The starting design is a 75-residue minibinder modelled against an Ltp family lipoprotein from the Terrabacteria group. All structures and binding outcomes here are predicted by computation, and none comes from an assay.

Target sequence: MTVSQQNALRKAESYLDYQAFSRSGLIEQLEFEGFPTADASWAVDQLTVDWNEQAGKKADSYLEFQAFSRSGLIEQLEFEGFSTAEATWGVDNTPVDWNEQAAKKADSYLEFQSFSRSGLVDQLLFEGFTPEQAEYGASAVGL

Starting design: MVLFDLYAKFKPDIDKNKIRKFLEEEDYEGLIEFLKEEFKDYDDVYFEVKDGKVYGYVMKDKGISIVIIEKKAEI

This is the structural model for those sequences.
């Protein structure tokens, strides 16, 4: 194990103390630090990490700051570098009231502009909510 | 090193390393210009900094998306 490999491994462990990462996202973070790709990927692959569990932790983190539809949260985790399987598992292993998420998302849209009920329902459908969830969200905000 | 969360539903290819550099330099004007260029093919875009976050409203066809970038930590 080289000094560069040891340092990459220690840095990867330090990053995981701050937040959850996908495998590829953690490698990219180390590359941004200046570690060569070979050392970054080697270091991340030495970790005993359940990447499904990381996806669940990341989903929890995103839900603390914003509302999401189920499909939207899966897409967000894929953007973070999780595989579709990891993202789907992570979201489905996180207890979420998707009707409440639709209501919170509706509130967010009303902070930025006015909507008719049908316009807000259309926007929630665009976000990936089911028709039932979108109708719930519009009703919850008084439309 | 800057850690951040990014919500950008319609830009899966966005260069997160560029965003990180703008945040490290506290160059929010540069970050907004970068985001405007990334979404230049959209019907309309509007970006602002509010409460330490970058908010963007990007419109394509009938859809509106919210873009949020929040600096989480510097380590």
């Amino acid at each position: 194990m080289t000094v560069s490999q040891q340092n990459a491994l220690r840095k990867a462990e330090s990053y995981l103390d701050y937040q959850a990462f996908s495998r590829s996202g953690l490698i990219e973070q180390l590359e941004f630090e200046g570690f060569p790709t070979a050392d970054a990927s080697w270091a991340v692959d030495q970790l005993t990490v359940d990447w499904n569990e990381q996806a669940g932790k990341k989903a929890d983190s995103y839900l603390e700051f914003q509302a999401f539809s189920r499909s939207g949260l899966i897409e967000q985790l894929e953007f973070e570098g999780f595989s579709t399987a990891e993202a789907t598992w992570g979201v489905d292993n996180t207890p979420v009231d998707w009707n409440e998420q639709a209501a919170k998302k509706a509130d967010s849209y009303l902070e930025f502009q006015s909507f008719s009920r049908s316009g807000l329902v259309d926007q929630l459908l665009f976000e990936g909510f089911t028709p039932e969830q979108a109708e719930y969200g519009a009703s919850a905000v008084g439309l | 090193m800057v850690l951040f969360d990014l919500y950008a539903k319609f830009k899966p290819d966005i260069d997160k390393n560029k965003i990180r550099k703008f945040l490290e330099e506290e160059d929010y004007e540069g970050l907004i210009e970068f985001l405007k260029e990334e979404f230049k093919d959209y019907d309309d875009v509007y970006f602002e900094v509010k409460d330490g976050k970058v908010y963007g409203y990007v419109m394509k066809d009938k859809g509106i998306s919210i873009v949020i970038i929040e600096k989480k930590a510097e380590i």

The binder lies along a mostly helical surface rich in aromatic side chains. In its first strand, Met1 and Leu3 rest on target Tyr15, Asp5 forms a salt bridge with target Lys58, and the Leu6 backbone hydrogen-bonds to target Tyr62 and Gln76. The following loop reaches target Phe126, and the first helix leans on target Phe79 and Phe32. The binder's fourth strand runs from Ile64, beside target Tyr109, to Ile75, on target Tyr15 and Tyr18. Each round mutates the running best, initially this design.

With Met1 to Gln and Glu70 to Ile, predicted binding comes out far weaker than for the running best. Met1 lies against target Tyr15, Phe32 and Glu33, and Glu70 against target Phe65, but the mutant has no reliable placement. A polar amide may suit the aromatic patch less well than methionine does, though either mutation could be responsible. Both are dropped.

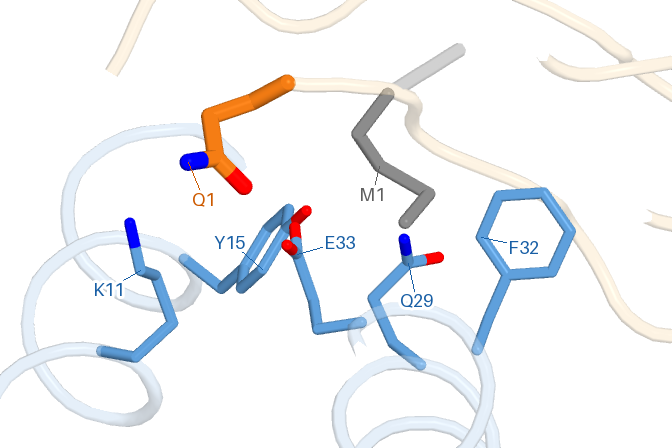
Met1 to Gln near target Tyr15, Phe32 and Glu33, with the old side chain in gray, the new one in orange and target residues in blue. Each close-up shows one of several predicted models, with close polar atoms joined by dashes; a bond that most other predictions lack is treated as absent in the text.

Carrying Leu3 to Lys and Phe10 to Tyr, the binder is expected to attach less firmly. In the running best, Leu3 sits on target Tyr15 and Gln19, and Phe10 in the loop on target Phe126. The mutant's position is uncertain. Putting a charge into a hydrophobic contact seems a likelier cause than adding a hydroxyl to a ring, but neither is tested alone, and neither stays.

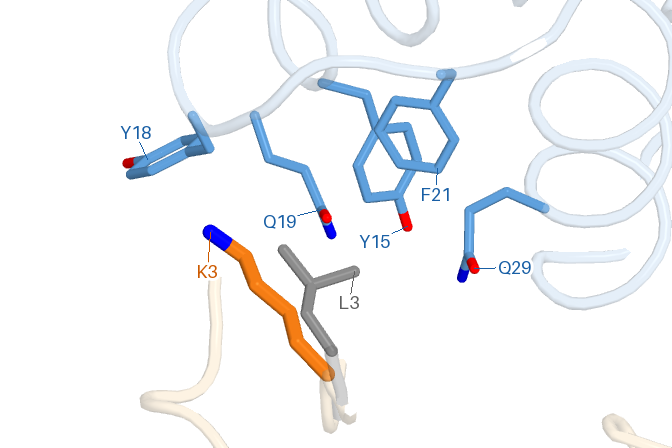
Leu3 to Lys beside target Tyr15, Tyr18 and Gln19.

The takeaway for Tyr55 to Phe and Ile68 to Trp is that predicted binding holds roughly steady. Position 55, in the third strand, has no consistent target contact in either form. Trp68 keeps the isoleucine's contact with target Gln66 and also reaches target Tyr62, while binder Tyr7 loses Gln66. The larger ring may simply trade one contact for another, and the running best stands.

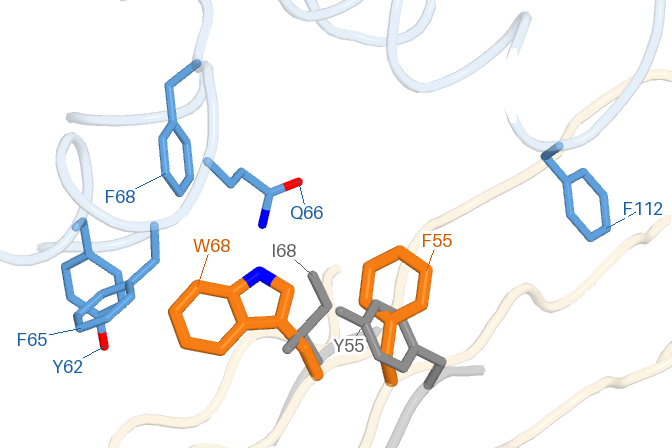
Ile68 to Trp and Tyr55 to Phe, with target Tyr62, Gln66 and Phe112.

Computed affinity following Phe10 to Ala and Asn17 to Arg is about maintained. Alanine gives up the contact with target Phe126, while Arg17 in the first helix rests on target Phe32 as asparagine does. Binder Lys16 gains a salt bridge with target Glu28. Either the Phe10 ring contributes little here or the other changes offset its loss. The pair is not adopted.

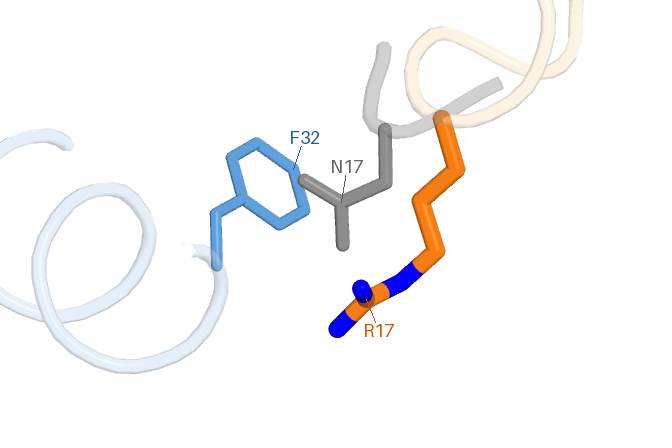
Asn17 to Arg next to target Phe32.

In the variant with Ile64 to Lys and Lys72 to Val, modelled recognition of the target is much poorer than in the running best. Ile64 nestles among target Tyr109, Gln113 and Phe115, with its backbone hydrogen-bonded to Tyr109 and to target Gln123, whereas Lys72 has no lasting contact. No dependable complex emerges. The cost of burying a charge at 64 is a plausible explanation, although valine could also disturb the fourth strand. Both are discarded.

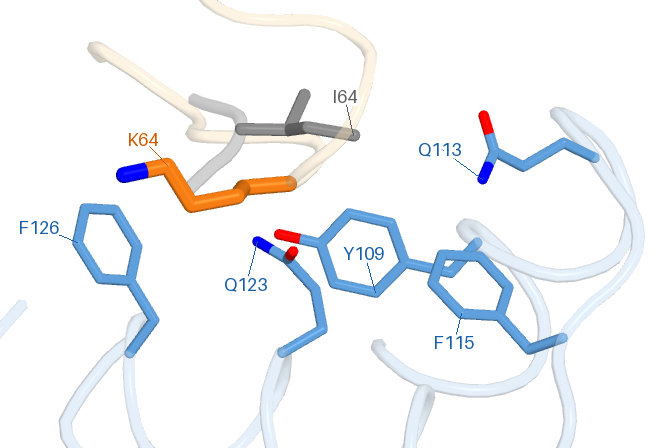
Ile64 to Lys among target Tyr109, Gln113, Phe115 and Gln123.

For Lys16 to Arg and Tyr57 to Trp, the prediction is roughly equivalent to the running best. Arg16 stays on target Phe79 and adds a salt bridge with target Glu80. Trp57 keeps the tyrosine's contact with target Phe112 and spreads onto target Ser108 and Tyr109. The contacts do not explain why these additions bring no clear gain, and the mutations are left behind.

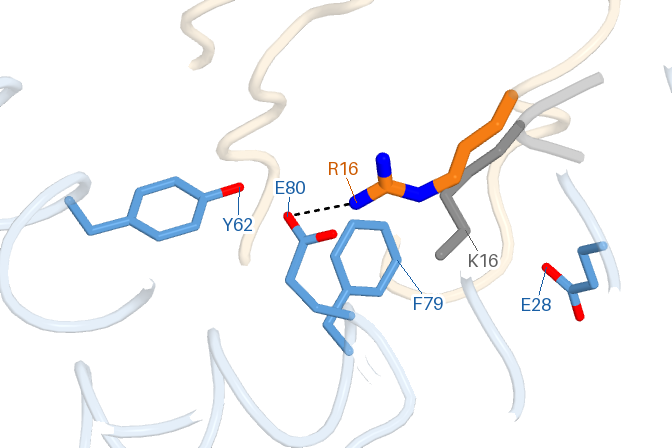
Lys16 to Arg near target Phe79 and Glu80.

With Arg20 to Lys and Glu24 to Asp, predicted binding comes out about equal to the running best. Both mutations lie in the first helix and preserve charge. Lys20 still lies on target Phe32 and adds a hydrogen bond to target Gln29, while the shorter Asp24 loses the glutamate's faint touch on Phe32. Binder Met1 slips off target Tyr15. These small shifts may cancel, and neither mutation is kept.

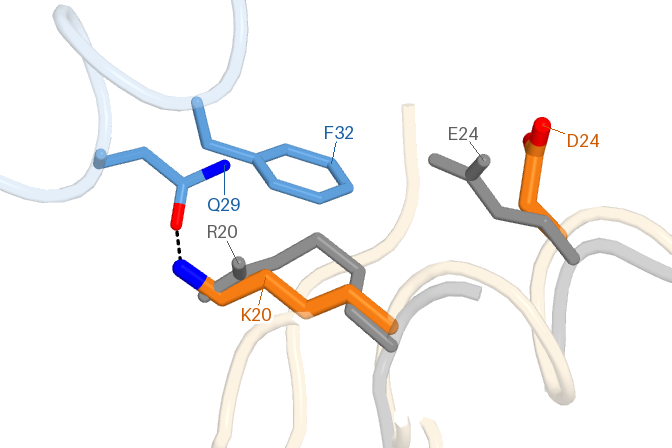
Arg20 to Lys and Glu24 to Asp, with target Gln29 and Phe32.

Carrying Leu3 to Ile, Lys9 to Glu and Tyr57 to Phe, the binder is expected to attach about as firmly. Ile3 and Phe57 retain their predecessors' contacts, as suits conservative swaps. In the loop, Glu9 replaces a hydrogen bond to the target Phe126 backbone with a salt bridge to target Lys105 and a hydrogen bond to target Tyr109, but sits near the like charge of target Glu127. Binder Lys11 gains a hydrogen bond to target Gln76, while binder Phe10 leaves Phe126 and the Ile64 backbone releases Tyr109. Gains and losses appear to balance, so the running best remains.

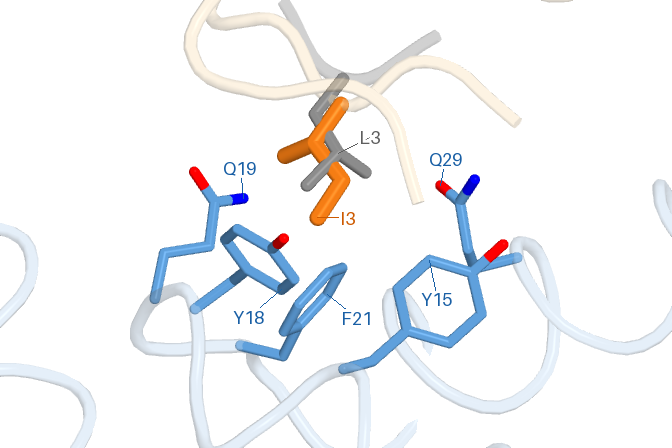
Leu3 to Ile beside target Tyr15, Tyr18 and Gln19.

For Lys11 to Arg and Lys16 to Tyr, the takeaway is that modelled binding changes little. Arg11 settles onto target Phe79, which Lys11 only grazes, but Tyr16 loses the lysine's contact with that ring, and binder Leu6 loses it too. Binder Lys9 exchanges its hydrogen bond for a salt bridge with target Glu75. Coverage of Phe79 seems to move without improving, and the pair is set aside.

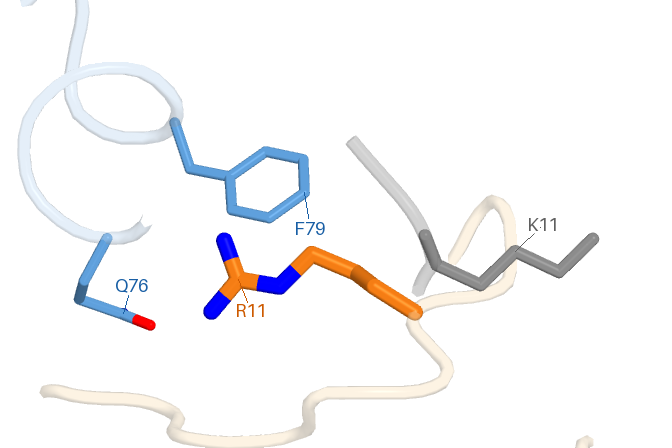
Lys11 to Arg near target Gln76 and Phe79.

Predicted affinity following Ala8 to Ser and Ser65 to Asn stays near that of the running best. Position 8 only brushes target Gln76 in either form, and position 65 goes from skimming target Tyr109 and Phe126 to skimming Phe126 alone. Binder Lys9 again turns to target Glu75, and binder Ile68 leaves target Gln66. Small polar substitutions at such marginal contacts probably have little to offer, and these are not retained.

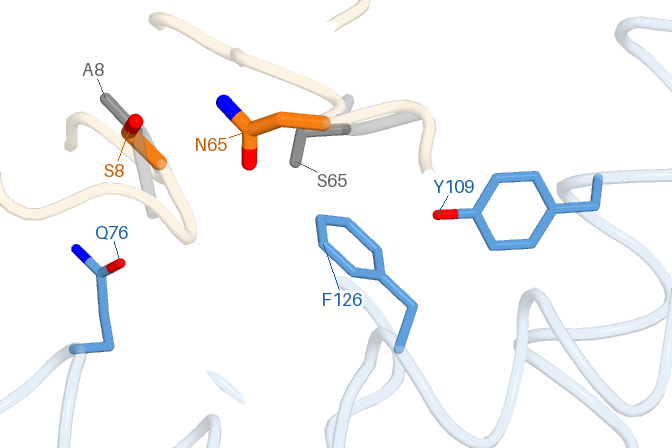
Ala8 to Ser and Ser65 to Asn, with target Gln76, Tyr109 and Phe126.

In the variant with Gly63 to Lys and Ile64 to Leu, predicted recognition is improved over the running best. Glycine hardly meets the target, whereas Lys63 lies against target Phe126, presumably through its long hydrocarbon stem. Leu64 keeps the backbone hydrogen bonds and the packing on target Tyr109 and Gln113, and exchanges target Phe115 for Phe112. Binder Lys9 and Lys16 form salt bridges with target Glu75 and Glu80, respectively. Fuller coverage of the aromatic patch may explain the gain, though the two contributions cannot be separated. This becomes the running best.

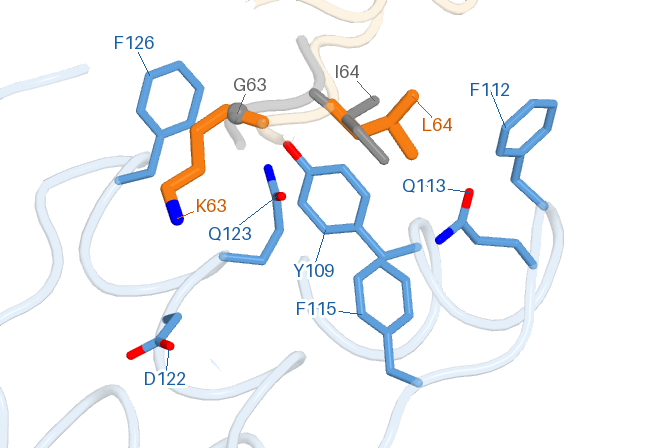
Ile64 to Leu and Gly63 to Lys, with target Tyr109, Phe112, Gln113 and Phe126.

For Leu6 to Pro and Ala73 to Ile, the prediction is far worse than for the running best. Leu6 supplies backbone hydrogen bonds to target Tyr62 and Gln76 and rests on target Phe79, while Ala73 fits against target Tyr18. The mutant cannot be placed with confidence. Proline lacks a backbone NH and tends to disrupt strands, making it a natural suspect, but isoleucine could also crowd Tyr18. Neither goes forward.

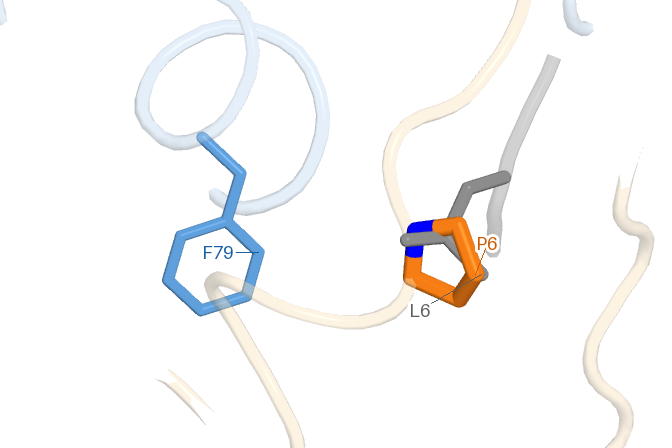
Leu6 to Pro beside target Phe79.

With Asp5 to Asn, Val58 to Pro and Leu64 to Lys, computed binding comes out much weaker, and the binding geometry is unresolved. Asparagine removes the charge that pairs with target Lys58. Binder Val58 has no regular target contact, but proline there could distort the third strand. Lysine again puts a charge where a hydrophobic side chain meets target Tyr109, echoing the earlier loss without isolating its cause. All three are dropped.

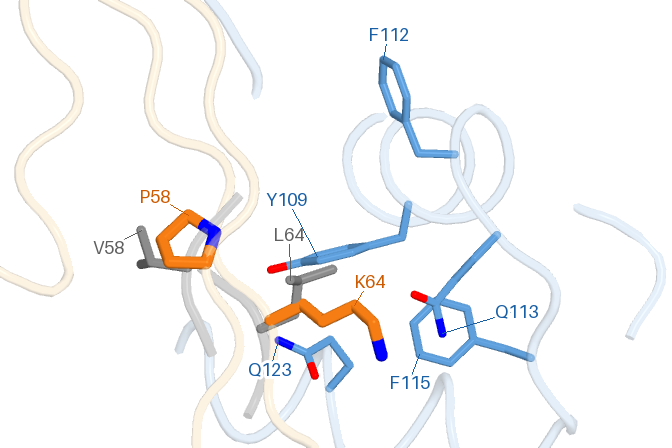
Leu64 to Lys and Val58 to Pro, with target Tyr109, Phe112 and Gln113.

Carrying Asp5 to Arg, Tyr7 to Arg and Lys16 to Glu, the binder is predicted to attach less firmly. In the running best, Asp5 pairs with target Lys58 and Lys16 with target Glu80, so both reversals could create repulsion. Tyr7 lies on target Gln66 and Phe68 and hydrogen-bonds to target Glu127, a fit that arginine may not reproduce. Without a trustworthy model of the complex these remain inferences, and the running best is unchanged.

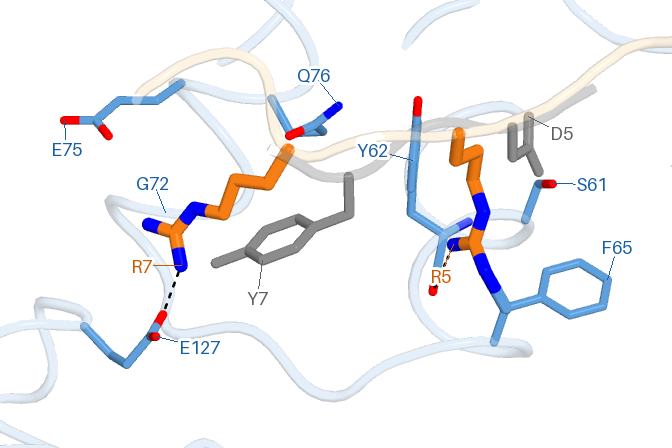
Tyr7 to Arg and Asp5 to Arg, with target Tyr62, Phe65, Gln76 and Glu127.

The takeaway for Phe10 to Trp and Ile68 to Asn is that predicted binding improves. Each keeps its partner, target Phe126 for position 10 and target Phe65 for position 68. Elsewhere, binder Tyr46 and Tyr55 close onto target Phe112 and binder Ala8 onto target Phe79, while binder Met1 leaves target Phe32 and Glu33 and binder Lys9 loses its salt bridge. The binder may be reseating itself, since the mutated residues' own contacts do not explain the gain. Both mutations join the running best.

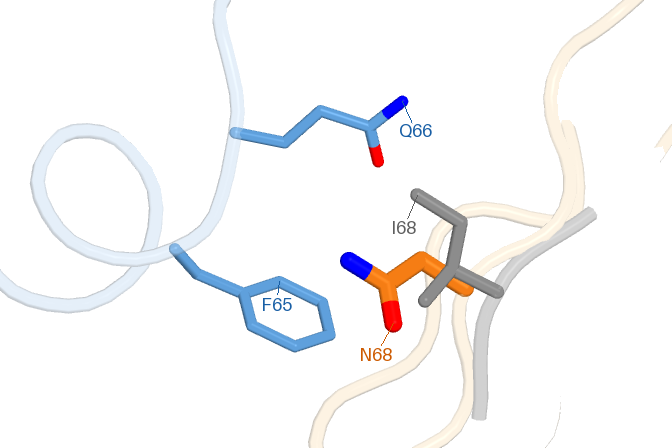
Ile68 to Asn beside target Phe65 and Gln66.

Modelled affinity following Asp5 to Leu, Leu6 to Phe and Met59 to Lys increases over the running best. In that design, Asp5 rests on target Phe68 with no salt bridge, Leu6 only grazes target Gln76, and Met59 just reaches target Gln113. Now Leu5 packs against target Ser61, Tyr62 and Phe65. Phe6 lies on target Phe79 and restores the backbone hydrogen bonds to Tyr62 and Gln76, and Lys59 hydrogen-bonds to Gln113. Binder Met1 regains target Phe32 and Glu33. Hydrophobic side chains plausibly seat the first strand better among these rings, though no single mutation can be credited. All three are kept.

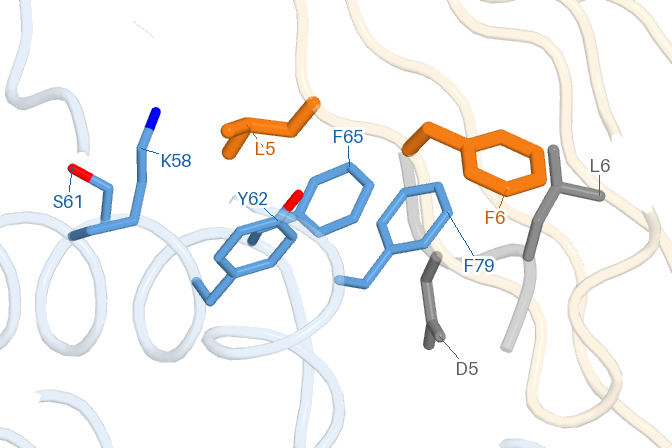
Asp5 to Leu and Leu6 to Phe near target Tyr62, Phe65 and Phe79, with the old binder laid onto the new pose.

This last variant is the overall best, combining Leu5, Phe6, Trp10, Lys59, Lys63, Leu64 and Asn68. Its predicted binding is far better than that of the starting design, and its interface is modelled with confidence.

Final design: MVLFLFYAKWKPDIDKNKIRKFLEEEDYEGLIEFLKEEFKDYDDVYFEVKDGKVYGYVKKDKKLSIVNIEKKAEI

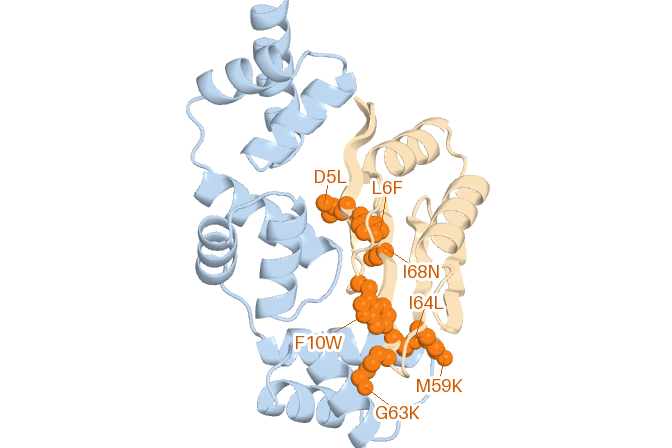
The whole final complex, with the target in pale blue, the binder in pale orange and side chains that differ from the start as orange spheres.

The predictions favor a binder that covers this target's aromatic side chains. In the first strand, that means hydrophobic residues at 1 and 3 on target Tyr15, leucine at 5 on target Tyr62 and Phe65, phenylalanine at 6 on target Phe79 with its backbone free to hydrogen-bond, and tyrosine at 7 on target Phe68. Further along the surface, they favor binder Trp10 and Lys63 on target Phe126, an aliphatic residue at 64 on target Tyr109, and aromatics at 46, 55 and 57 around target Phe112. Polar binder residues fit beside target glutamines, with Lys59 at Gln113 and Asn68 at Gln66.

The predictions disfavor variants with lysine at binder position 3 or 64, glutamine at 1, proline at 6 or 58, or the combined charge changes at 5, 7 and 16, although each is seen only alongside other mutations. Conservative swaps in the first helix and extra salt bridges bring no consistent predicted benefit.